# Fitting an antibody to an ArsR family regulator

An asparagine sits in a surface loop of our target, an ArsR family transcriptional regulator from Pseudomonadota. It offers hydrogen bonds through both side chain and backbone, and both chains of the starting antibody Fv meet it.

Target sequence: MAITTIMNEHERLSILHCLAAMNDYGTNNSIIQSVCAQFGNNMTMDKIGSHLHWLEEQGLLKLDNHESYTLAYLTQRGMDVEQGRATQPGVKRPGPR

Starting antibody: VH: EVQLVESGGGLVQPGRSLRLSCTASGFTSLVLGDDWVRQAPGKGLEWVAEIKKVGNDYHTEYAESVKGRFTISRDDSKSIVYLQMNSLRTEDTALYYCTRYLLSLNPSTFHISMDVWGKGTTVTVSS VL: DIQMTQSPSSVSASVGDRVTITCRASQSIMKSVNWYQQKPGKAPKLLIYKASYLQSGVPSRFSGSGSGTDFTLTISSLQPEDFASYFCQQRYRGPWTFGGGTKVEME

The predicted pose of the binder on its target:
Amino acid sequence: MAITTIMNEHERLSILHCLAAMNDYGTNNSIIQSVCAQFGNNMTMDKIGSHLHWLEEQGLLKLDNHESYTLAYLTQRGMDVEQGRATQPGVKRPGPR
Amino acid sequence: EVQLVESGGGLVQPGRSLRLSCTASGFTSLVLGDDWVRQAPGKGLEWVAEIKKVGNDYHTEYAESVKGRFTISRDDSKSIVYLQMNSLRTEDTALYYCTRYLLSLNPSTFHISMDVWGKGTTVTVSS
Amino acid sequence: DIQMTQSPSSVSASVGDRVTITCRASQSIMKSVNWYQQKPGKAPKLLIYKASYLQSGVPSRFSGSGSGTDFTLTISSLQPEDFASYFCQQRYRGPWTFGGGTKVEME
Repeated sequence: MAITTIMNEHERLSILHCLAAMNDYGTNNSIIQSVCAQFGNNMTMDKIGSHLHWLEEQGLLKLDNHESYTLAYLTQRGMDVEQGRATQPGVKRPGPR
Repeated sequence: EVQLVESGGGLVQPGRSLRLSCTASGFTSLVLGDDWVRQAPGKGLEWVAEIKKVGNDYHTEYAESVKGRFTISRDDSKSIVYLQMNSLRTEDTALYYCTRYLLSLNPSTFHISMDVWGKGTTVTVSS
Repeated sequence: DIQMTQSPSSVSASVGDRVTITCRASQSIMKSVNWYQQKPGKAPKLLIYKASYLQSGVPSRFSGSGSGTDFTLTISSLQPEDFASYFCQQRYRGPWTFGGGTKVEME
């Protein structure tokens, strides 16, 4: 398993954790970047965008794209993966809570 | 230590305006949003307004009872949140709290969230 | 707007009692409920967020449960400092409405 694959898996889980912590299970890409950085997952905005697109393709979140920002909201499956009730290849399994 | 301090309350006649200020200090955590919440004498809590940063913009929301009359804003350079209250009515009489919702990390948990509340400032709208 | 119906409006209880307070949302809000305690003359204090997470510094006798529309705050063994008013709030969709409150008072 390449280091970049392992890093991508951690970064994607960090995004899911961020969204799950929000009141309405969603937030904008700027907040996602800031929250993930506090967990030690520093990402460029381009990488955030790539992960958000990939996670939407897997059905784990939905995007609402605006001219200057992107909103992301967890789906039910996204919540299940974040909590460890389901698994998704390409997303690290969450630790115990 | 984090603090929110409200000011600008007072006694005003119906139809007049007031501007409340909420000065924030000691915050180092990521701020997710700011709210105004009011409590009429002897009554429960009523959410009034919210402001949060979304990218380079601010998004605002208002309770139906204040839409069109109240405006929430903030000045990040001064760490102040404002509530401009126009066309005040007697039913706006309340203790007004400023609140801040932030992400706070606890080393013993995976994620947490935290509210911070000020002491409130009293607005009395009376003839 | 999402309405939060809180019950009971008041409870008379003694130290050591188990106290249960409920909130019902007018539509599903998943787990997006906060619970607050307010003592006379003081600002509200967050106890529980996301229906069941205990805020830092809050005693473990407080717990929350529920999902969807029905939510419960429980005080497992009432202490003298727990005589106060309690409020639920939904944070799922604006406006961020509160329940009507529950006053817990000494019997």

That residue is Asn23. Target residues carry no prefix, while antibody residues take H: (heavy) or L: (light), numbered sequentially along each chain. All structures and binding outcomes here are computed rather than measured.

## Round 1: H:K53E, H:L105F and H:F110L

Does this variant retain, exceed or fall short of the starting design's binding? Prediction: it far exceeds it and becomes the running best.

In CDR-H2, H:Glu53 replaces lysine's backbone hydrogen bond to Asn28 with a side-chain one and meets Ile31. H:Asn56 also bonds to Asn28, and H:Asp57 takes over Tyr69 from H:Val54. In CDR-H3, the larger H:Phe105 adds Val35 to its Gln38 and Phe39 contacts, while H:Leu110 settles against Ala21 and Phe39, which phenylalanine only grazed. Both polar and hydrophobic fit may improve, but no replacement can be credited alone.

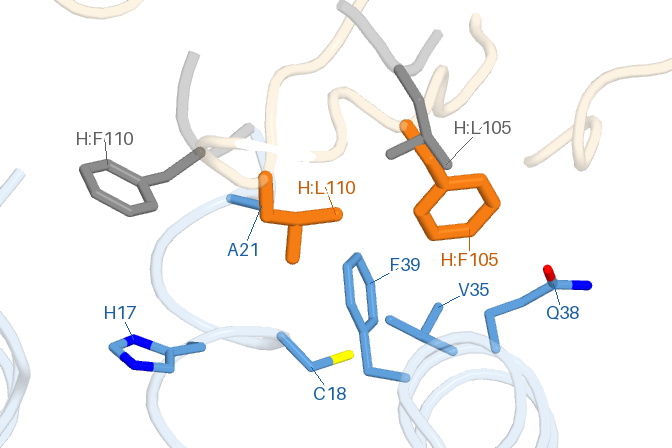
H:F110L and H:L105F near Ala21, Val35 and Phe39, with the old binder laid onto the new pose, old side chains gray, new ones orange and target residues blue. In every panel, a dashed line is a polar contact in that particular model; some don't hold up in repeat predictions, and the text doesn't count them.

## Round 2: H:L103I and L:R91N

Would these replacements make the binder better? Prediction: probably not; it looks worse than the running best.

H:Ile103 brushes Met22 and Val35 as leucine did, plus Ile31. In CDR-L3, L:Asn91 rests against Asn23 just as arginine did. These similar contacts leave the decline unexplained.

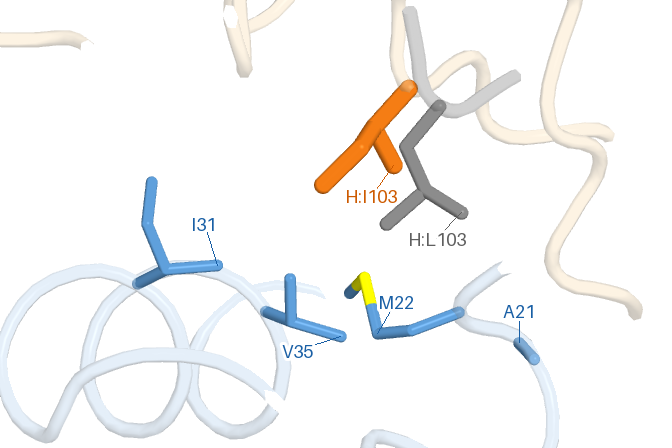
H:L103I beside Met22, Ile31 and Val35.

## Round 3: H:E53K and H:M114A

Does this pair raise binding? Prediction: it doesn't; it lowers it sharply.

Restoring H:Lys53 restores the old CDR-H2 arrangement, losing the side-chain bonds to Asn28 and the H:Asp57 contact with Tyr69. That suggests glutamate organizes the loop, although H:Ala114 also gives up methionine's light touch on Asn23.

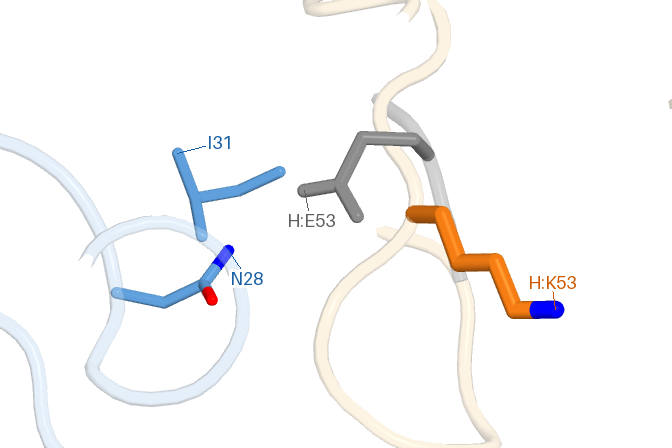
H:E53K beside Asn28 and Ile31.

## Round 4: H:G55L and H:F105N

How does this variant's binding compare with the running best? Prediction: it falls far short.

Small, polar H:Asn105 only skims Phe39, probably a poor substitute for a ring covering Val35, Gln38 and Phe39. Where glycine made little contact, H:Leu55 meets Ile31 and bonds to Asn28 through its backbone, but H:Glu53 loses its own bond there.

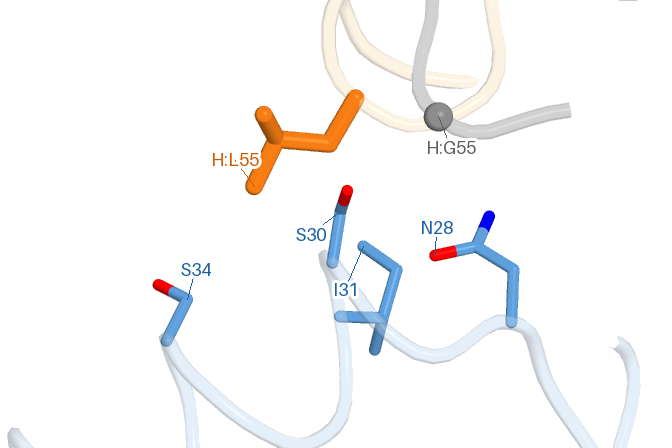
H:G55L near Asn28, Ser30 and Ile31.

## Round 5: H:T109G and L:R91L

Would these changes improve the binder? Prediction: probably not; it looks worse.

Neither H:Thr109 nor its glycine replacement holds a stable target contact, and L:Leu91 still lies against Asn23. Arginine's charge or reach may matter, but the contacts do not settle it.

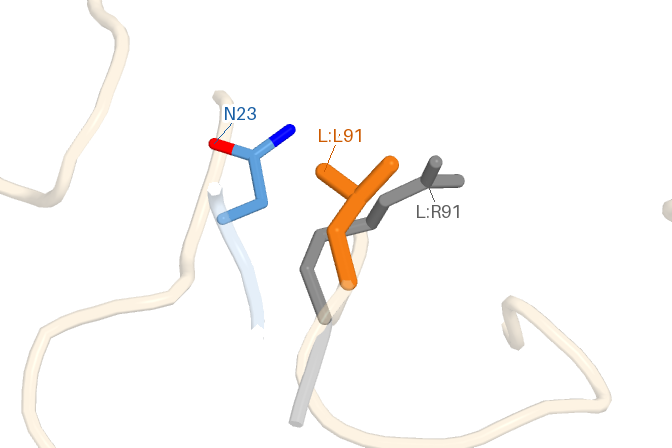
L:R91L beside Asn23.

## Round 6: H:N56D and H:I112Y

Do these replacements raise binding? Prediction: they don't; binding is about flat, and neither is kept.

H:Asp56, shaped much like asparagine, preserves the hydrogen bond to Asn28 and adds packing there. H:Tyr112 abandons isoleucine's contacts with Ala21 and Met22, while H:Leu110 gains His17. The lost packing may be dispensable, or the changes may cancel.

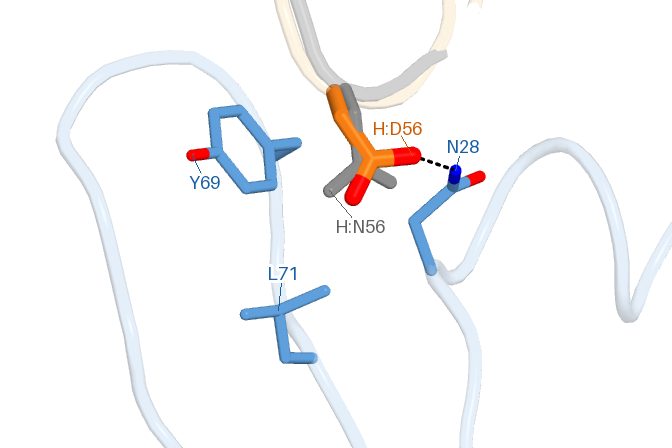
H:N56D near Asn28, Tyr69 and Leu71.

## Round 7: H:L30S and H:L110I

Does this variant retain, exceed or fall short of the running best's binding? Prediction: it roughly retains it, so the running best stands.

In CDR-H1, the short H:Ser30 loses leucine's contact with Ile31. H:Ile110 keeps Ala21 and Phe39 and adds Val35, suggesting that either branched hydrophobic side chain suits this patch.

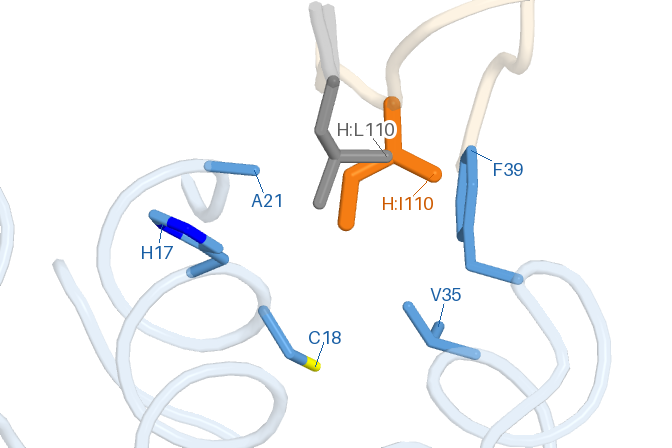
H:L110I among Ala21, Val35 and Phe39.

## Round 8: H:D57Y and H:I112L

Would this pair make a better binder? Prediction: probably not; it looks worse.

H:Tyr57 keeps Tyr69 and reaches Ser68, while H:Leu112 loses Met22 and only grazes Ala21. Since round 6 tolerates losing that packing, suspicion leans toward exchanging the small, charged H:Asp57 for a ring.

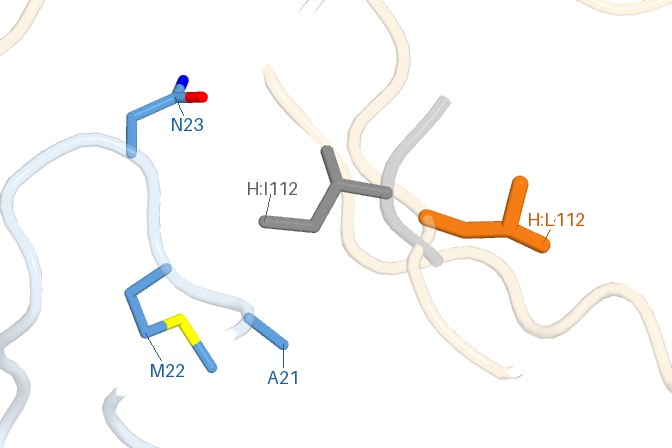
H:I112L near Ala21, Met22 and Asn23.

## Round 9: H:G55W, H:L110S and L:R91S

Does this trio raise binding? Prediction: it doesn't; it lowers it greatly.

No reliable bound structure emerges, so the new contacts are unknown. Tryptophan might crowd glycine's spot near Asn28, and the serines remove much of the bulk that met Ala21, Phe39 and Asn23.

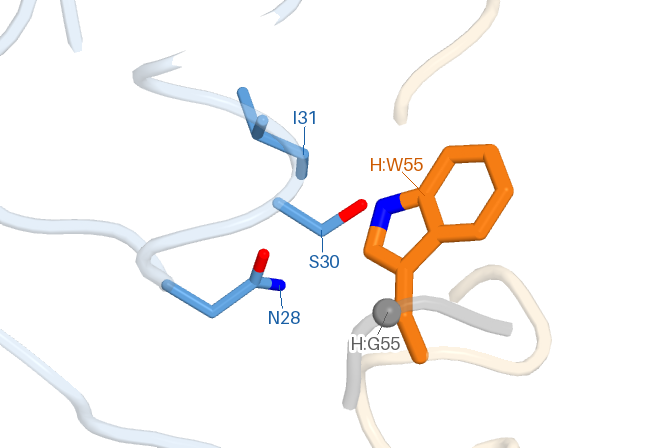
H:G55W with Asn28, Ser30 and Ile31.

## Round 10: H:H111P and L:Y92L

How does this variant's binding compare with the running best? Prediction: it exceeds it, and both replacements carry forward.

H:Pro111 nestles against Ala21 and Phe39, where histidine had no lasting contact. L:Leu92 lies against Asp24 and Tyr25, whereas tyrosine only brushed Asp24. H:Leu110 now meets His17 and Arg97, and H:Ser113 gains a hydrogen bond to Asn23. Proline's nonpolar ring may both suit the patch and stiffen CDR-H3, though either replacement could drive the gain.

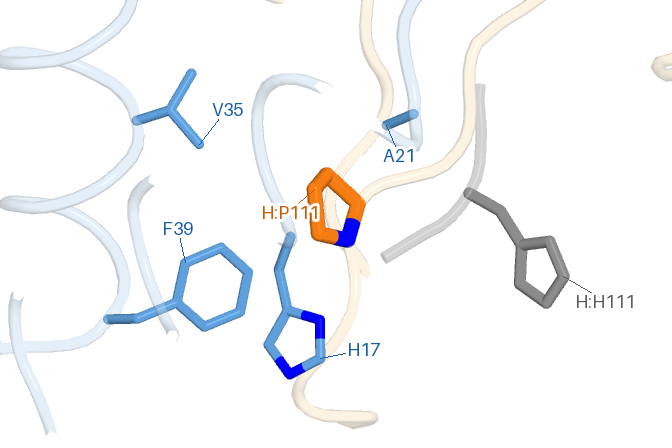
H:H111P near His17, Ala21 and Phe39.

## Round 11: H:D57W, H:L110I and L:M30Y

Would these replacements improve the binder? Prediction: probably not; it looks worse than the new running best.

Each keeps its predecessor's partners: H:Trp57 has Tyr69, H:Ile110 has His17 and Arg97, and L:Tyr30 in CDR-L1 has Tyr25 and Met79. The cost may be indirect. Despite new backbone bonds elsewhere, H:Glu53 loses its bond to Asn28, and H:Leu30 and H:Leu32 leave Ile31.

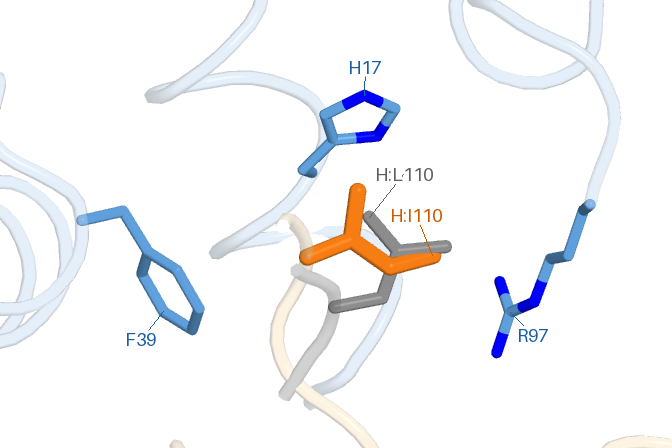
H:L110I with His17, Phe39 and Arg97.

## Round 12: H:D57G, H:S108A and L:R91A

Do these smaller side chains raise binding? Prediction: they don't; they lower it steeply.

H:Gly57 scarcely reaches Tyr69, H:Ala108 stays off the target like serine, and L:Ala91 still meets Asn23. H:Leu103 also loses Val35, and H:Ser113 its bond to Asn23, so the trimming may unsettle neighbouring residues.

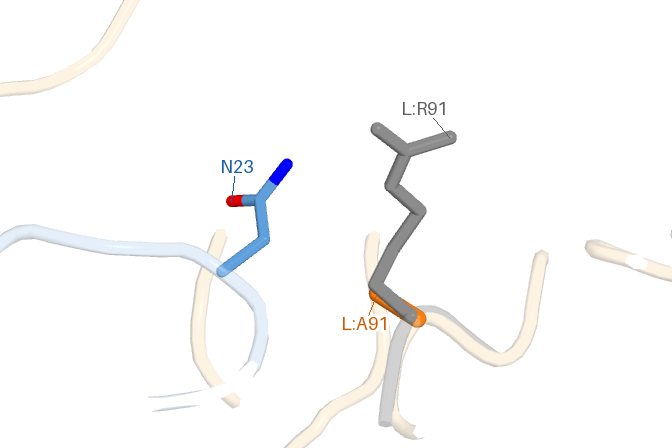
L:R91A beside Asn23.

## Round 13: H:N56W, L:K50V and L:R91S

Does this variant match, beat or trail the running best's binding? Prediction: it trails far behind.

The antibody cannot be placed with confidence. In CDR-L2, L:Lys50 normally donates hydrogen bonds to the backbone of Ala20 and Met22, which valine's side chain cannot do. Disturbing H:Asn56 at Asn28 and L:Arg91 at Asn23 may also contribute.

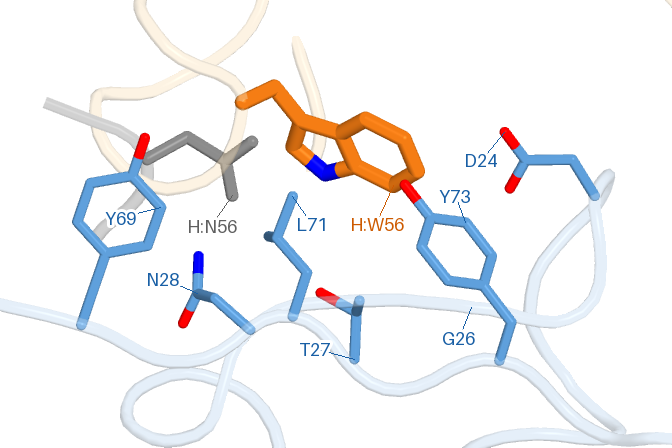
H:N56W with Asn28, Tyr69 and Leu71.

## Round 14: H:L32I, H:E53Y and L:K50I

Would this combination make the binder better? Prediction: probably not; it looks far worse.

Again the bound arrangement is uncertain. Isoleucine lacks the amine of L:Lys50, tyrosine lacks the carboxylate that H:Glu53 offers Asn28, and H:Ile32 reshapes a side chain that met Met22 and Ile31. Lost hydrogen bonds are a plausible but unproven cause.

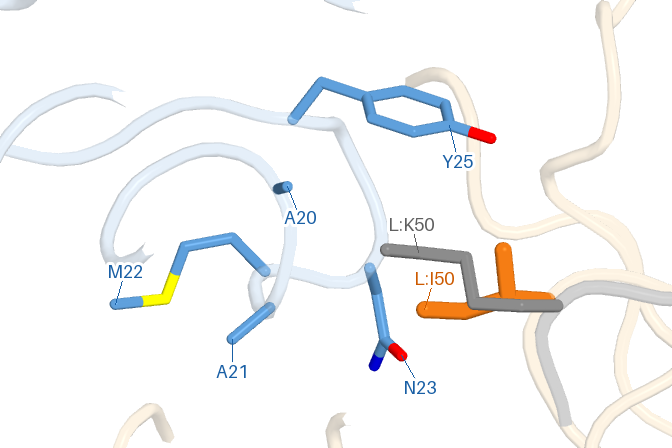
L:K50I near Ala20, Met22 and Tyr25, with the variant laid onto the earlier design's pose.

## Round 15: H:N106S and H:T109G

Does this pair raise binding? Prediction: it doesn't; binding is about flat, and neither is kept.

H:Ser106, like asparagine, has no stable target contact, and H:Gly109 skims Phe39 as threonine did. Tolerance of H:T109G here hints that L:R91L is the costly replacement in round 5, though the backgrounds differ.

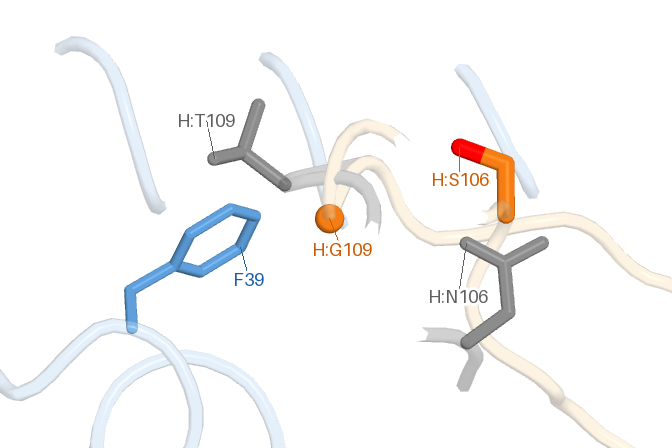
H:T109G and H:N106S with Phe39.

## The resulting design

The overall best is the round 10 design, carrying H:K53E, H:L105F, H:F110L, H:H111P and L:Y92L. Its interface is modelled confidently, and it is predicted to bind far better than the start.

Final antibody: VH: EVQLVESGGGLVQPGRSLRLSCTASGFTSLVLGDDWVRQAPGKGLEWVAEIKEVGNDYHTEYAESVKGRFTISRDDSKSIVYLQMNSLRTEDTALYYCTRYLLSFNPSTLPISMDVWGKGTTVTVSS VL: DIQMTQSPSSVSASVGDRVTITCRASQSIMKSVNWYQQKPGKAPKLLIYKASYLQSGVPSRFSGSGSGTDFTLTISSLQPEDFASYFCQQRLRGPWTFGGGTKVEME

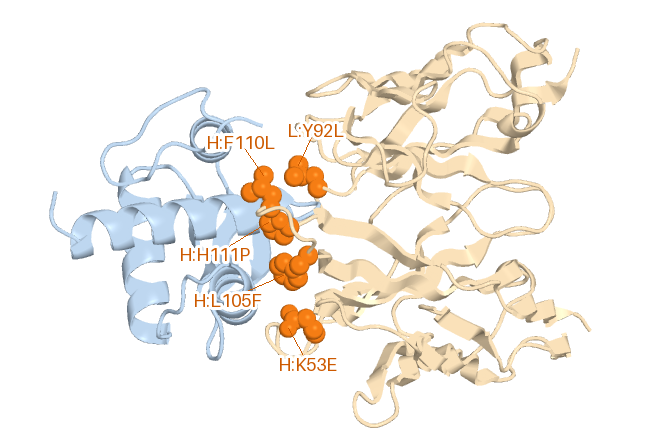
The final complex, with the target pale blue, the binder pale orange and side chains that differ from the start as orange spheres.

## What this target wants

The predictions favor polar partners around Asn23: L:Lys50 bonding to the nearby backbone, hydroxyls from H:Tyr101, H:Ser113 and L:Ser32, and the long L:Arg91 alongside. At Asn28 they favor hydrogen bonds from H:Glu53 and H:Asn56 (or aspartate), with the small H:Gly55 nearby and H:Asp57 against Tyr69.

Elsewhere they favor hydrophobic cover: aromatic H:Phe105 over Val35 and Phe39, compact H:Pro111 against Ala21 and Phe39, branched H:Leu110 beside it, and L:Leu92 against Tyr25.

They disfavor bulk in place of H:Gly55, a small polar substitute for H:Phe105, and replacement of H:Glu53, H:Asp57, L:Lys50 or L:Arg91. Every variant with such a change fares worse, though always alongside other replacements, so each warning remains an inference.